Engineer: The target is a DUF2325 domain-containing protein from Flavobacteriales, possibly just one domain of it. The site is a mostly helical surface where tryptophans lie among charged and polar residues.

Target sequence: MQVQLAVFGKNKEIVETLERVINKNEKWKAFCTCRQEELKWYMSTNKVDIVLYSSGIGASELEKVEEWISTNFPSVHQIHHYGGGSGLLQCEINSALAGIKPICKPERNLIR

Starting minibinder, 81 residues: NNEEEKEKILKIILKIFKIALKILKKKLKNGELSKETVLKLAKDLFIEVLSVVSDDDSPAAKEFDREALSAFKEFIKEVRQ

Here is the predicted structure of the unmutated complex.
Amino acid sequence: MQVQLAVFGKNKEIVETLERVINKNEKWKAFCTCRQEELKWYMSTNKVDIVLYSSGIGASELEKVEEWISTNFPSVHQIHHYGGGSGLLQCEINSALAGIKPICKPERNLIR
Amino acid sequence: NNEEEKEKILKIILKIFKIALKILKKKLKNGELSKETVLKLAKDLFIEVLSVVSDDDSPAAKEFDREALSAFKEFIKEVRQ
């Protein structure tokens, strides 16, 4: 069974990179967007297991999107990608699916 | 007072949105539009409707968002059955 992800962030290049990395894993499928309205549309018409937030989202907007998803799609896991390599991403996704908080270190240096 | 006027405007927009969805369902049933076309038009419409209250956390905006989402999800269920 394939894990369905939606990636939301404001940096188009980073969001597209995450999409490519995630989609290299045949067990995962990602849809990416930089618009919260498109994210909401996608979640309303497709199965989504995980929403993955990337960089560039203002704190106020992120809080509102997080609340919206928690209210309307409470079973969807919401995780933040801290910019590690593919190993950190895999850990983040697997921890979310197991129902536990990620206990993963960034692949490179300590979180800044 | 401004909150009351916003609420009235949002309710009008919501009614228009629901009517548009009903028309799309009718055109699908009558064969006037393909399922693909109906879903594409509904997507564009829903995104526009959501943008009306983007970043607005007022009670009226939250209610509008909830009702628009509910109406859209029901529409998708009916189109896909």

How do they meet?

Analyst: All structures and binding changes here come from computed assessments of predicted interfaces, not from measurements. On the binder's second helix, F46, I47 and L50 cover the target's E37, E38, K40 and W41. On its third helix, D65 pairs with target K40, L69 rests on target W68, and F72 lies against target W41, S44 and T45.

Engineer: The starting design is our first baseline. What happens with the binder mutations L69→F and K73→R?

Analyst: Computed binding goes up, and both enter the baseline. On the third helix, L69 touches target W68 and N72, while the larger phenylalanine also reaches target S44 and F73. Arginine settles against those same two residues, which lysine only grazes. Fuller coverage of this partly aromatic patch probably helps, though neither mutation is isolated.

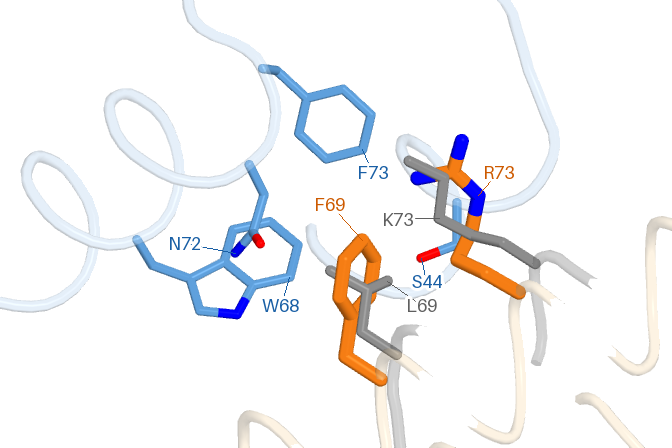
L69→F and K73→R, with old side chains gray, new ones orange, and target S44, W68, N72 and F73 blue. Here and below, any dashes link polar atoms that lie close in one sampled model; only those that persist from model to model count as bonds in the text.

Engineer: What about S51→A with D55→N?

Analyst: The pair is predicted to be beneficial and is carried forward. Alanine, on the second helix, keeps serine's contact with target E37. In the loop, D55 skims target K64, and asparagine skims target Q36 as well. Binder E48 gains a salt bridge to target R35. Removing a negative charge may help, since D55 sits near target E61 in the starting design.

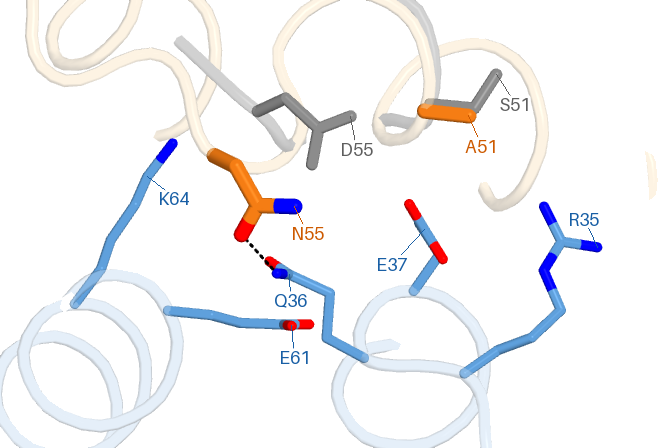
S51→A and D55→N with target R35, Q36, E37, E61 and K64.

Engineer: How do A51→H and D65→E fare?

Analyst: Predicted affinity decreases, so the baseline stands. Histidine adds a hydrogen bond to target E37. Glutamate keeps D65's salt bridge to target K40 but loses its hydrogen bond to target W68. Binder E48 also parts from target R35, and binder R73 from target S44. These losses may outweigh the new bond.

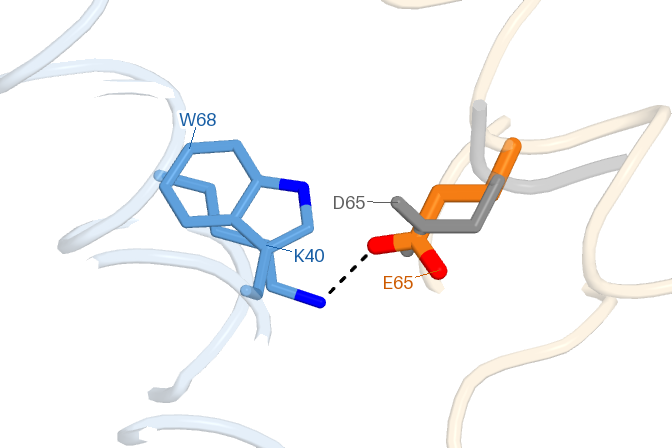
D65→E with target K40 and W68.

Engineer: And D57→Y with R80→V?

Analyst: That variant is inferior by the score. Tyrosine in the loop lies against target S60 and K64, where aspartate only brushes the lysine. On the third helix, however, valine cannot replace R80's hydrogen bond to the backbone of target T45, which plausibly costs more than tyrosine adds.

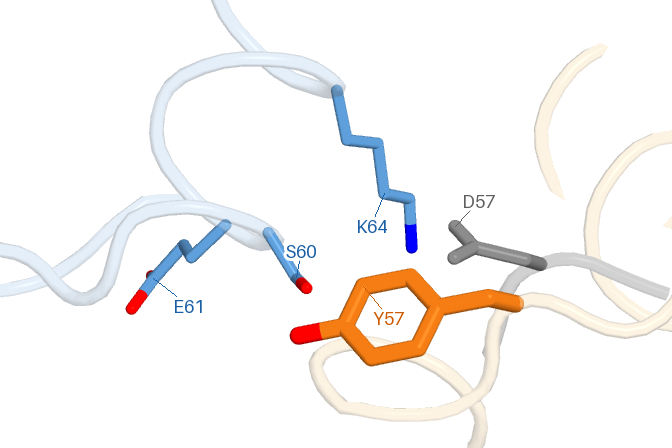
D57→Y with target S60, E61 and K64.

Engineer: What does the trial of L50→N and D65→Q show?

Analyst: Computed binding goes down sharply, and no reliable bound arrangement emerges. In the baseline, L50 rests on target E37 and K40, while D65 bonds to target K40 and W68. The two amides remove a hydrophobic side chain and a negative charge, so the pair may undermine both kinds of contact with that lysine.

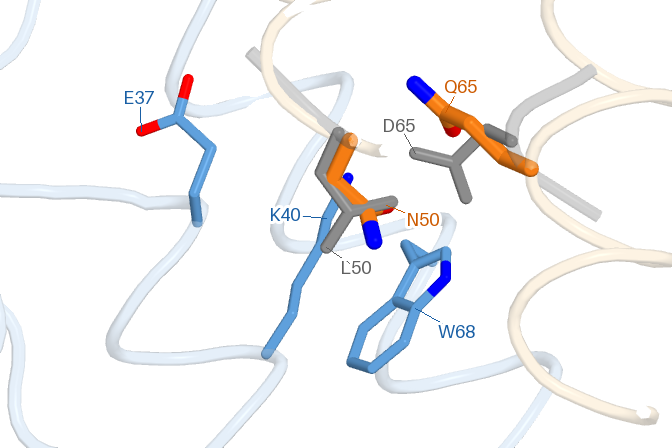
L50→N and D65→Q with target E37, K40 and W68.

Engineer: What about K62→R and R73→G?

Analyst: They are predicted to be strongly deleterious, leaving the binder's placement uncertain. Baseline K62 hardly reaches target E67, whereas R73 lies on target S44 and F73. Glycine removes that side chain and may destabilize the third helix, but its share of the loss is unknown.

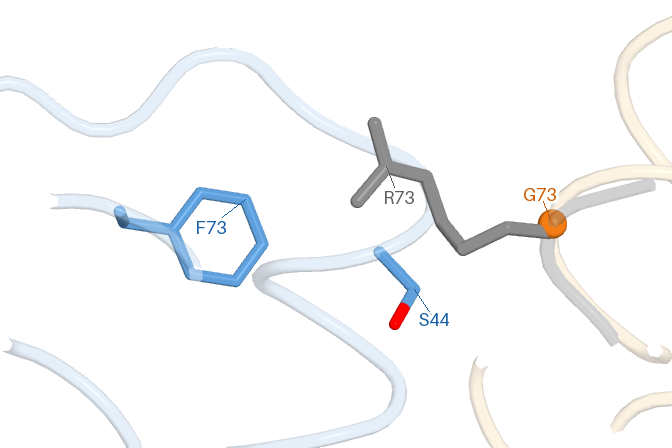
R73→G with target S44 and F73.

Engineer: How does L50→K with A51→M compare?

Analyst: The modelled interaction gets much weaker, with no dependable structure to inspect. Both original residues touch target E37, and L50 also touches target K40. Lysine could be repelled by K40 despite the nearby glutamate, and methionine may crowd the space alanine occupies.

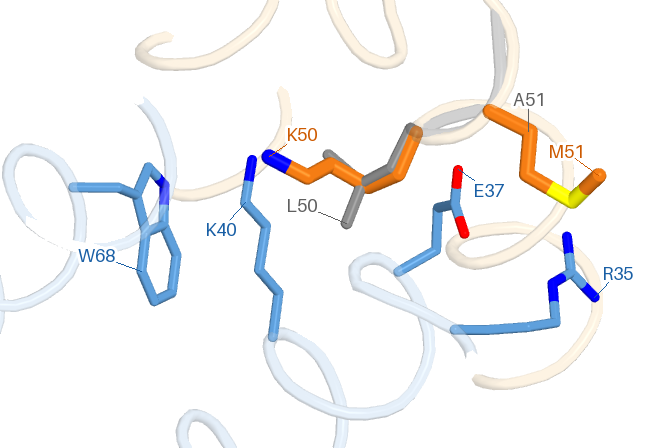
A51→M and L50→K laid onto the earlier design's pose, with target R35, E37, K40 and W68.

Engineer: Suppose D65→E comes with R80→H?

Analyst: Computed binding goes down. Glutamate again pairs with target K40, and it touches target W68 without aspartate's hydrogen bond. Histidine loses arginine's bond to target T45, and binder R73 leaves target S44. Both glutamate trials suggest that the shorter aspartate fits better, although each includes another mutation.

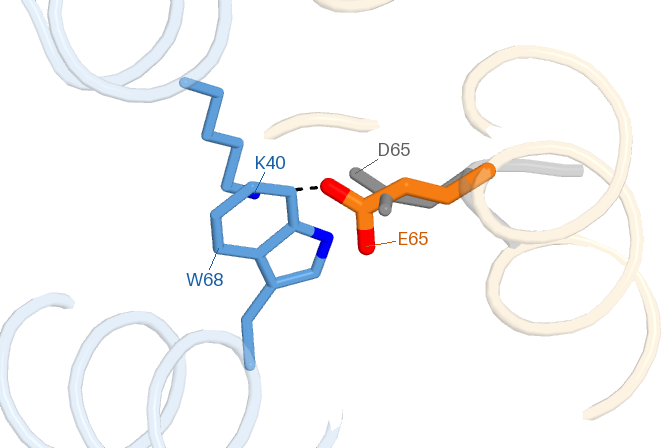
D65→E beside target K40 and W68.

Engineer: What follows from D65→W and F72→S?

Analyst: Predicted affinity decreases greatly, and the new contacts cannot be assigned. Tryptophan cannot reproduce D65's salt bridge to target K40, while serine lacks the ring that binder F72 spreads over target W41, S44 and T45. Either loss could be serious.

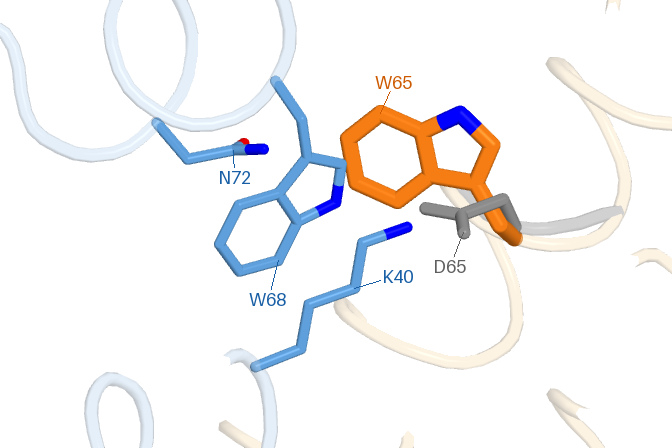
D65→W laid onto the earlier design's pose, with target K40, W68 and N72.

Engineer: And V53→Y with F69→V?

Analyst: The modelled interaction gets weaker. Position 53, on the second helix, has no lasting target contact with either residue. Valine at 69 retains target W68 but loses target N72 and F73, suggesting it is too small. Binder F46 gains contact with target S44, but the salt bridges to target R35 and K40 disappear, as does binder F72's contact with target T45.

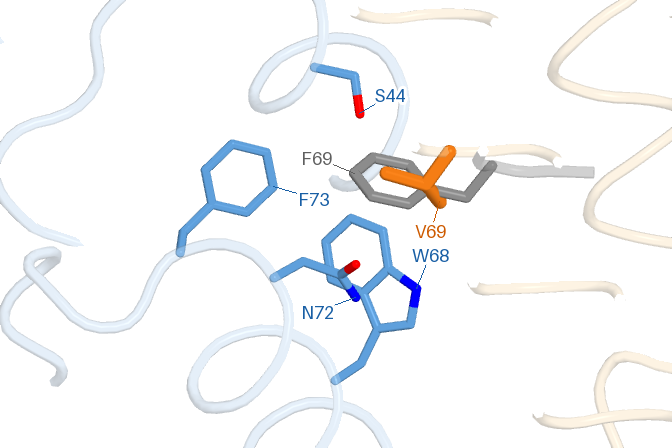
F69→V with target S44, W68, N72 and F73.

Engineer: How about I47→N and E48→D?

Analyst: This variant is far inferior by the score, and its bound position is unresolved. Baseline I47 spans target E37, E38 and W41, and E48 pairs with target R35. Polar asparagine probably suits the tryptophan's surface poorly, and the shorter aspartate may struggle to reach the arginine.

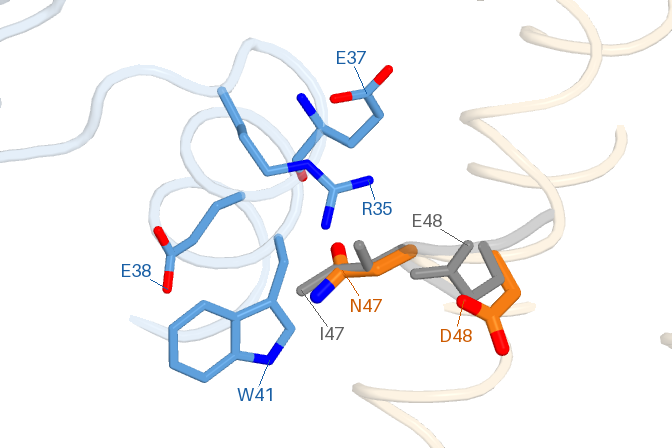
I47→N and E48→D laid onto the earlier design's pose, with target R35, E37, E38 and W41.

Engineer: What do V53→Q and R73→H do?

Analyst: Computed binding goes down steeply. Glutamine, like valine, makes no persistent target contact. Histidine only grazes target S44, whereas arginine lies against target S44 and F73. That loss may contribute, but the contacts do not explain so large a drop.

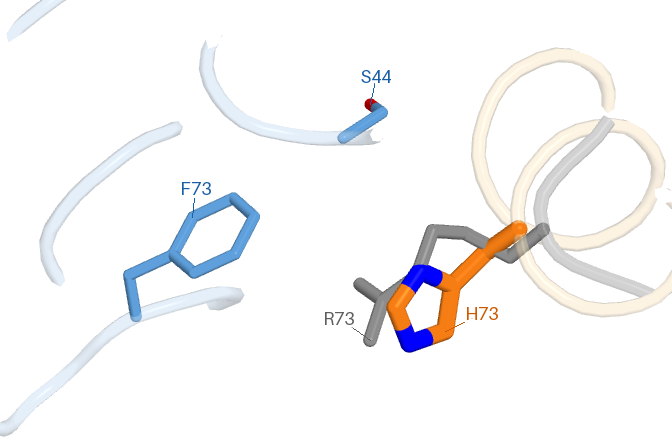
R73→H with target S44 and F73.

Engineer: What about F69→Y with R73→K?

Analyst: The pair is predicted to be deleterious. Tyrosine preserves phenylalanine's contacts with target W68, N72 and F73, but lysine loses arginine's hold on target S44 and F73. Positive charge alone seems insufficient to keep those contacts, though tyrosine's hydroxyl could also carry a cost.

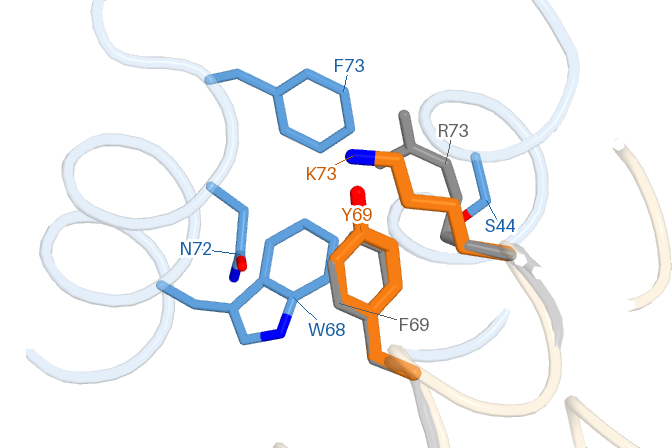
F69→Y and R73→K with target S44, W68, N72 and F73.

Engineer: How does the trial of L50→K and F72→M turn out?

Analyst: Predicted affinity decreases sharply, with no trustworthy arrangement of the complex. Lysine again puts positive charge where leucine meets target E37 and K40. Methionine is hydrophobic but lacks the flat face that phenylalanine offers target W41. Every trial replacing L50 shows a large predicted loss, always alongside a second mutation.

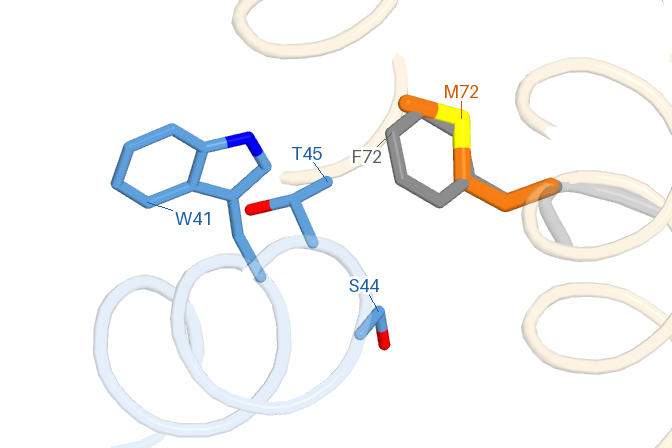
F72→M laid onto the earlier design's pose, with target W41, S44 and T45.

Engineer: And D57→K with R80→S?

Analyst: The result is inferior by the score. Lysine trades aspartate's faint contact with target K64 for a salt bridge to target E63, and binder S54 gains a backbone hydrogen bond to target K64. Serine at 80 loses the bond to target T45. All three R80 replacements share that loss, which suggests the bond matters.

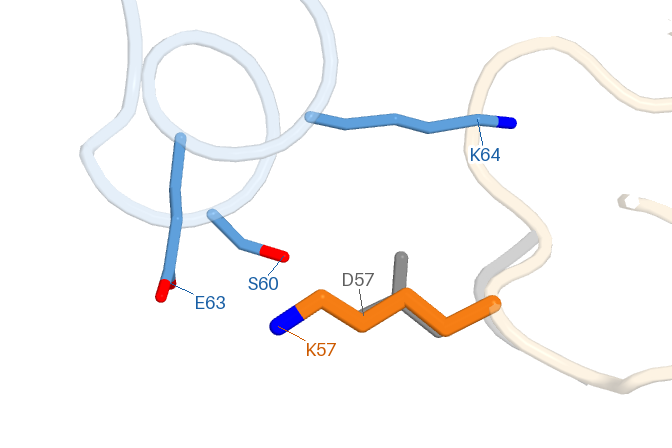
D57→K with target S60, E63 and K64.

Engineer: What happens with F46→Y and D57→L?

Analyst: The modelled interaction gets stronger, and both mutations join the baseline. Tyrosine keeps phenylalanine's contact with target W41. Leucine rests against target K64, which aspartate scarcely touches, perhaps using the lysine's hydrocarbon stem. Binder K62 gains a salt bridge to target E67, while binder E48 loses its bridge to target R35. The gain cannot be assigned to either mutation alone.

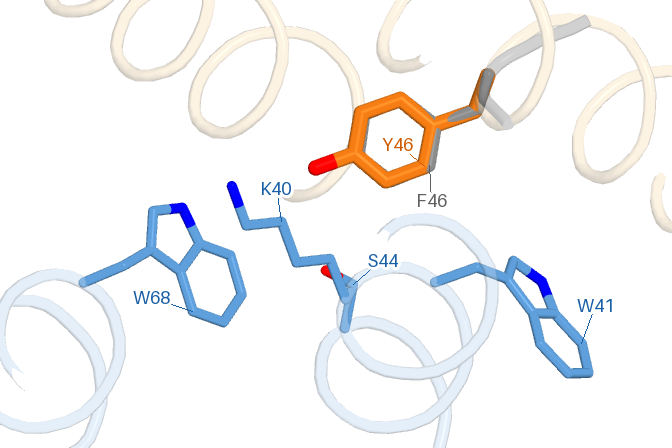
F46→Y with target K40, W41, S44 and W68.

Engineer: How do A51→S and R73→Q compare with that baseline?

Analyst: They are predicted to be about neutral and are not kept. Serine touches target E37 just as alanine does. Glutamine loses arginine's contact with target F73 and only skims target S44. Arginine's packing therefore appears dispensable in this setting, unless serine compensates for it.

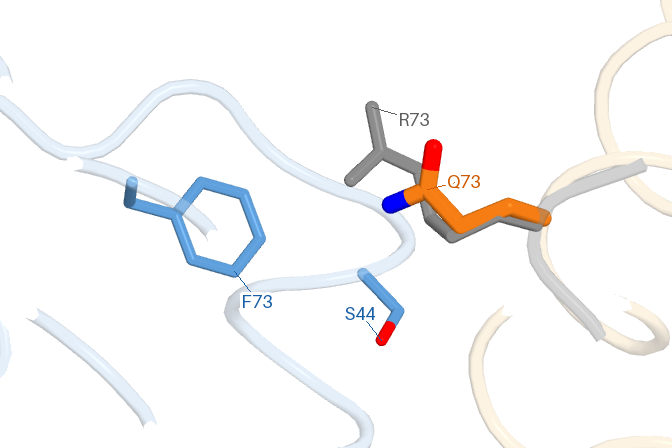
R73→Q with target S44 and F73.

Engineer: Which design is best overall?

Analyst: The one carrying F46→Y, S51→A, D55→N, D57→L, L69→F and K73→R. It is far superior to the start by the score, and its interface is predicted with confidence.

Final sequence: NNEEEKEKILKIILKIFKIALKILKKKLKNGELSKETVLKLAKDLYIEVLAVVSNDLSPAAKEFDREAFSAFREFIKEVRQ

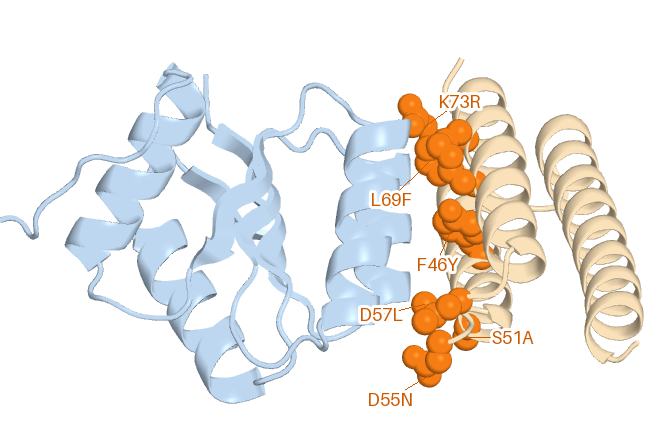
The whole final complex, with the target pale blue, the binder pale orange and side chains that differ from the start as orange spheres.

Engineer: What does this target want from a binder?

Analyst: The predictions favor two helices presenting hydrophobic side chains around the target's tryptophans. Binder positions 46 and 72 supply aromatic rings against target W41, aliphatic I47 and L50 cover the surface around target E37, and phenylalanine at 69 spans target W68, N72 and F73.

Around that core, they favor binder D65 for target K40 and W68, and binder R80 for the backbone of target T45. Binder position 51 accepts alanine or serine, and 73 suits arginine, though glutamine is tolerated alongside S51. In the loop, uncharged N55 and L57 are favored over the starting aspartates.

The changes to avoid are polar or charged residues at binder positions 47 and 50, loss of the rings at 69 and 72, larger residues at 65, shorter ones at 80, and glycine or histidine at 73. Because every trial pairs two mutations, each of these preferences remains an inference.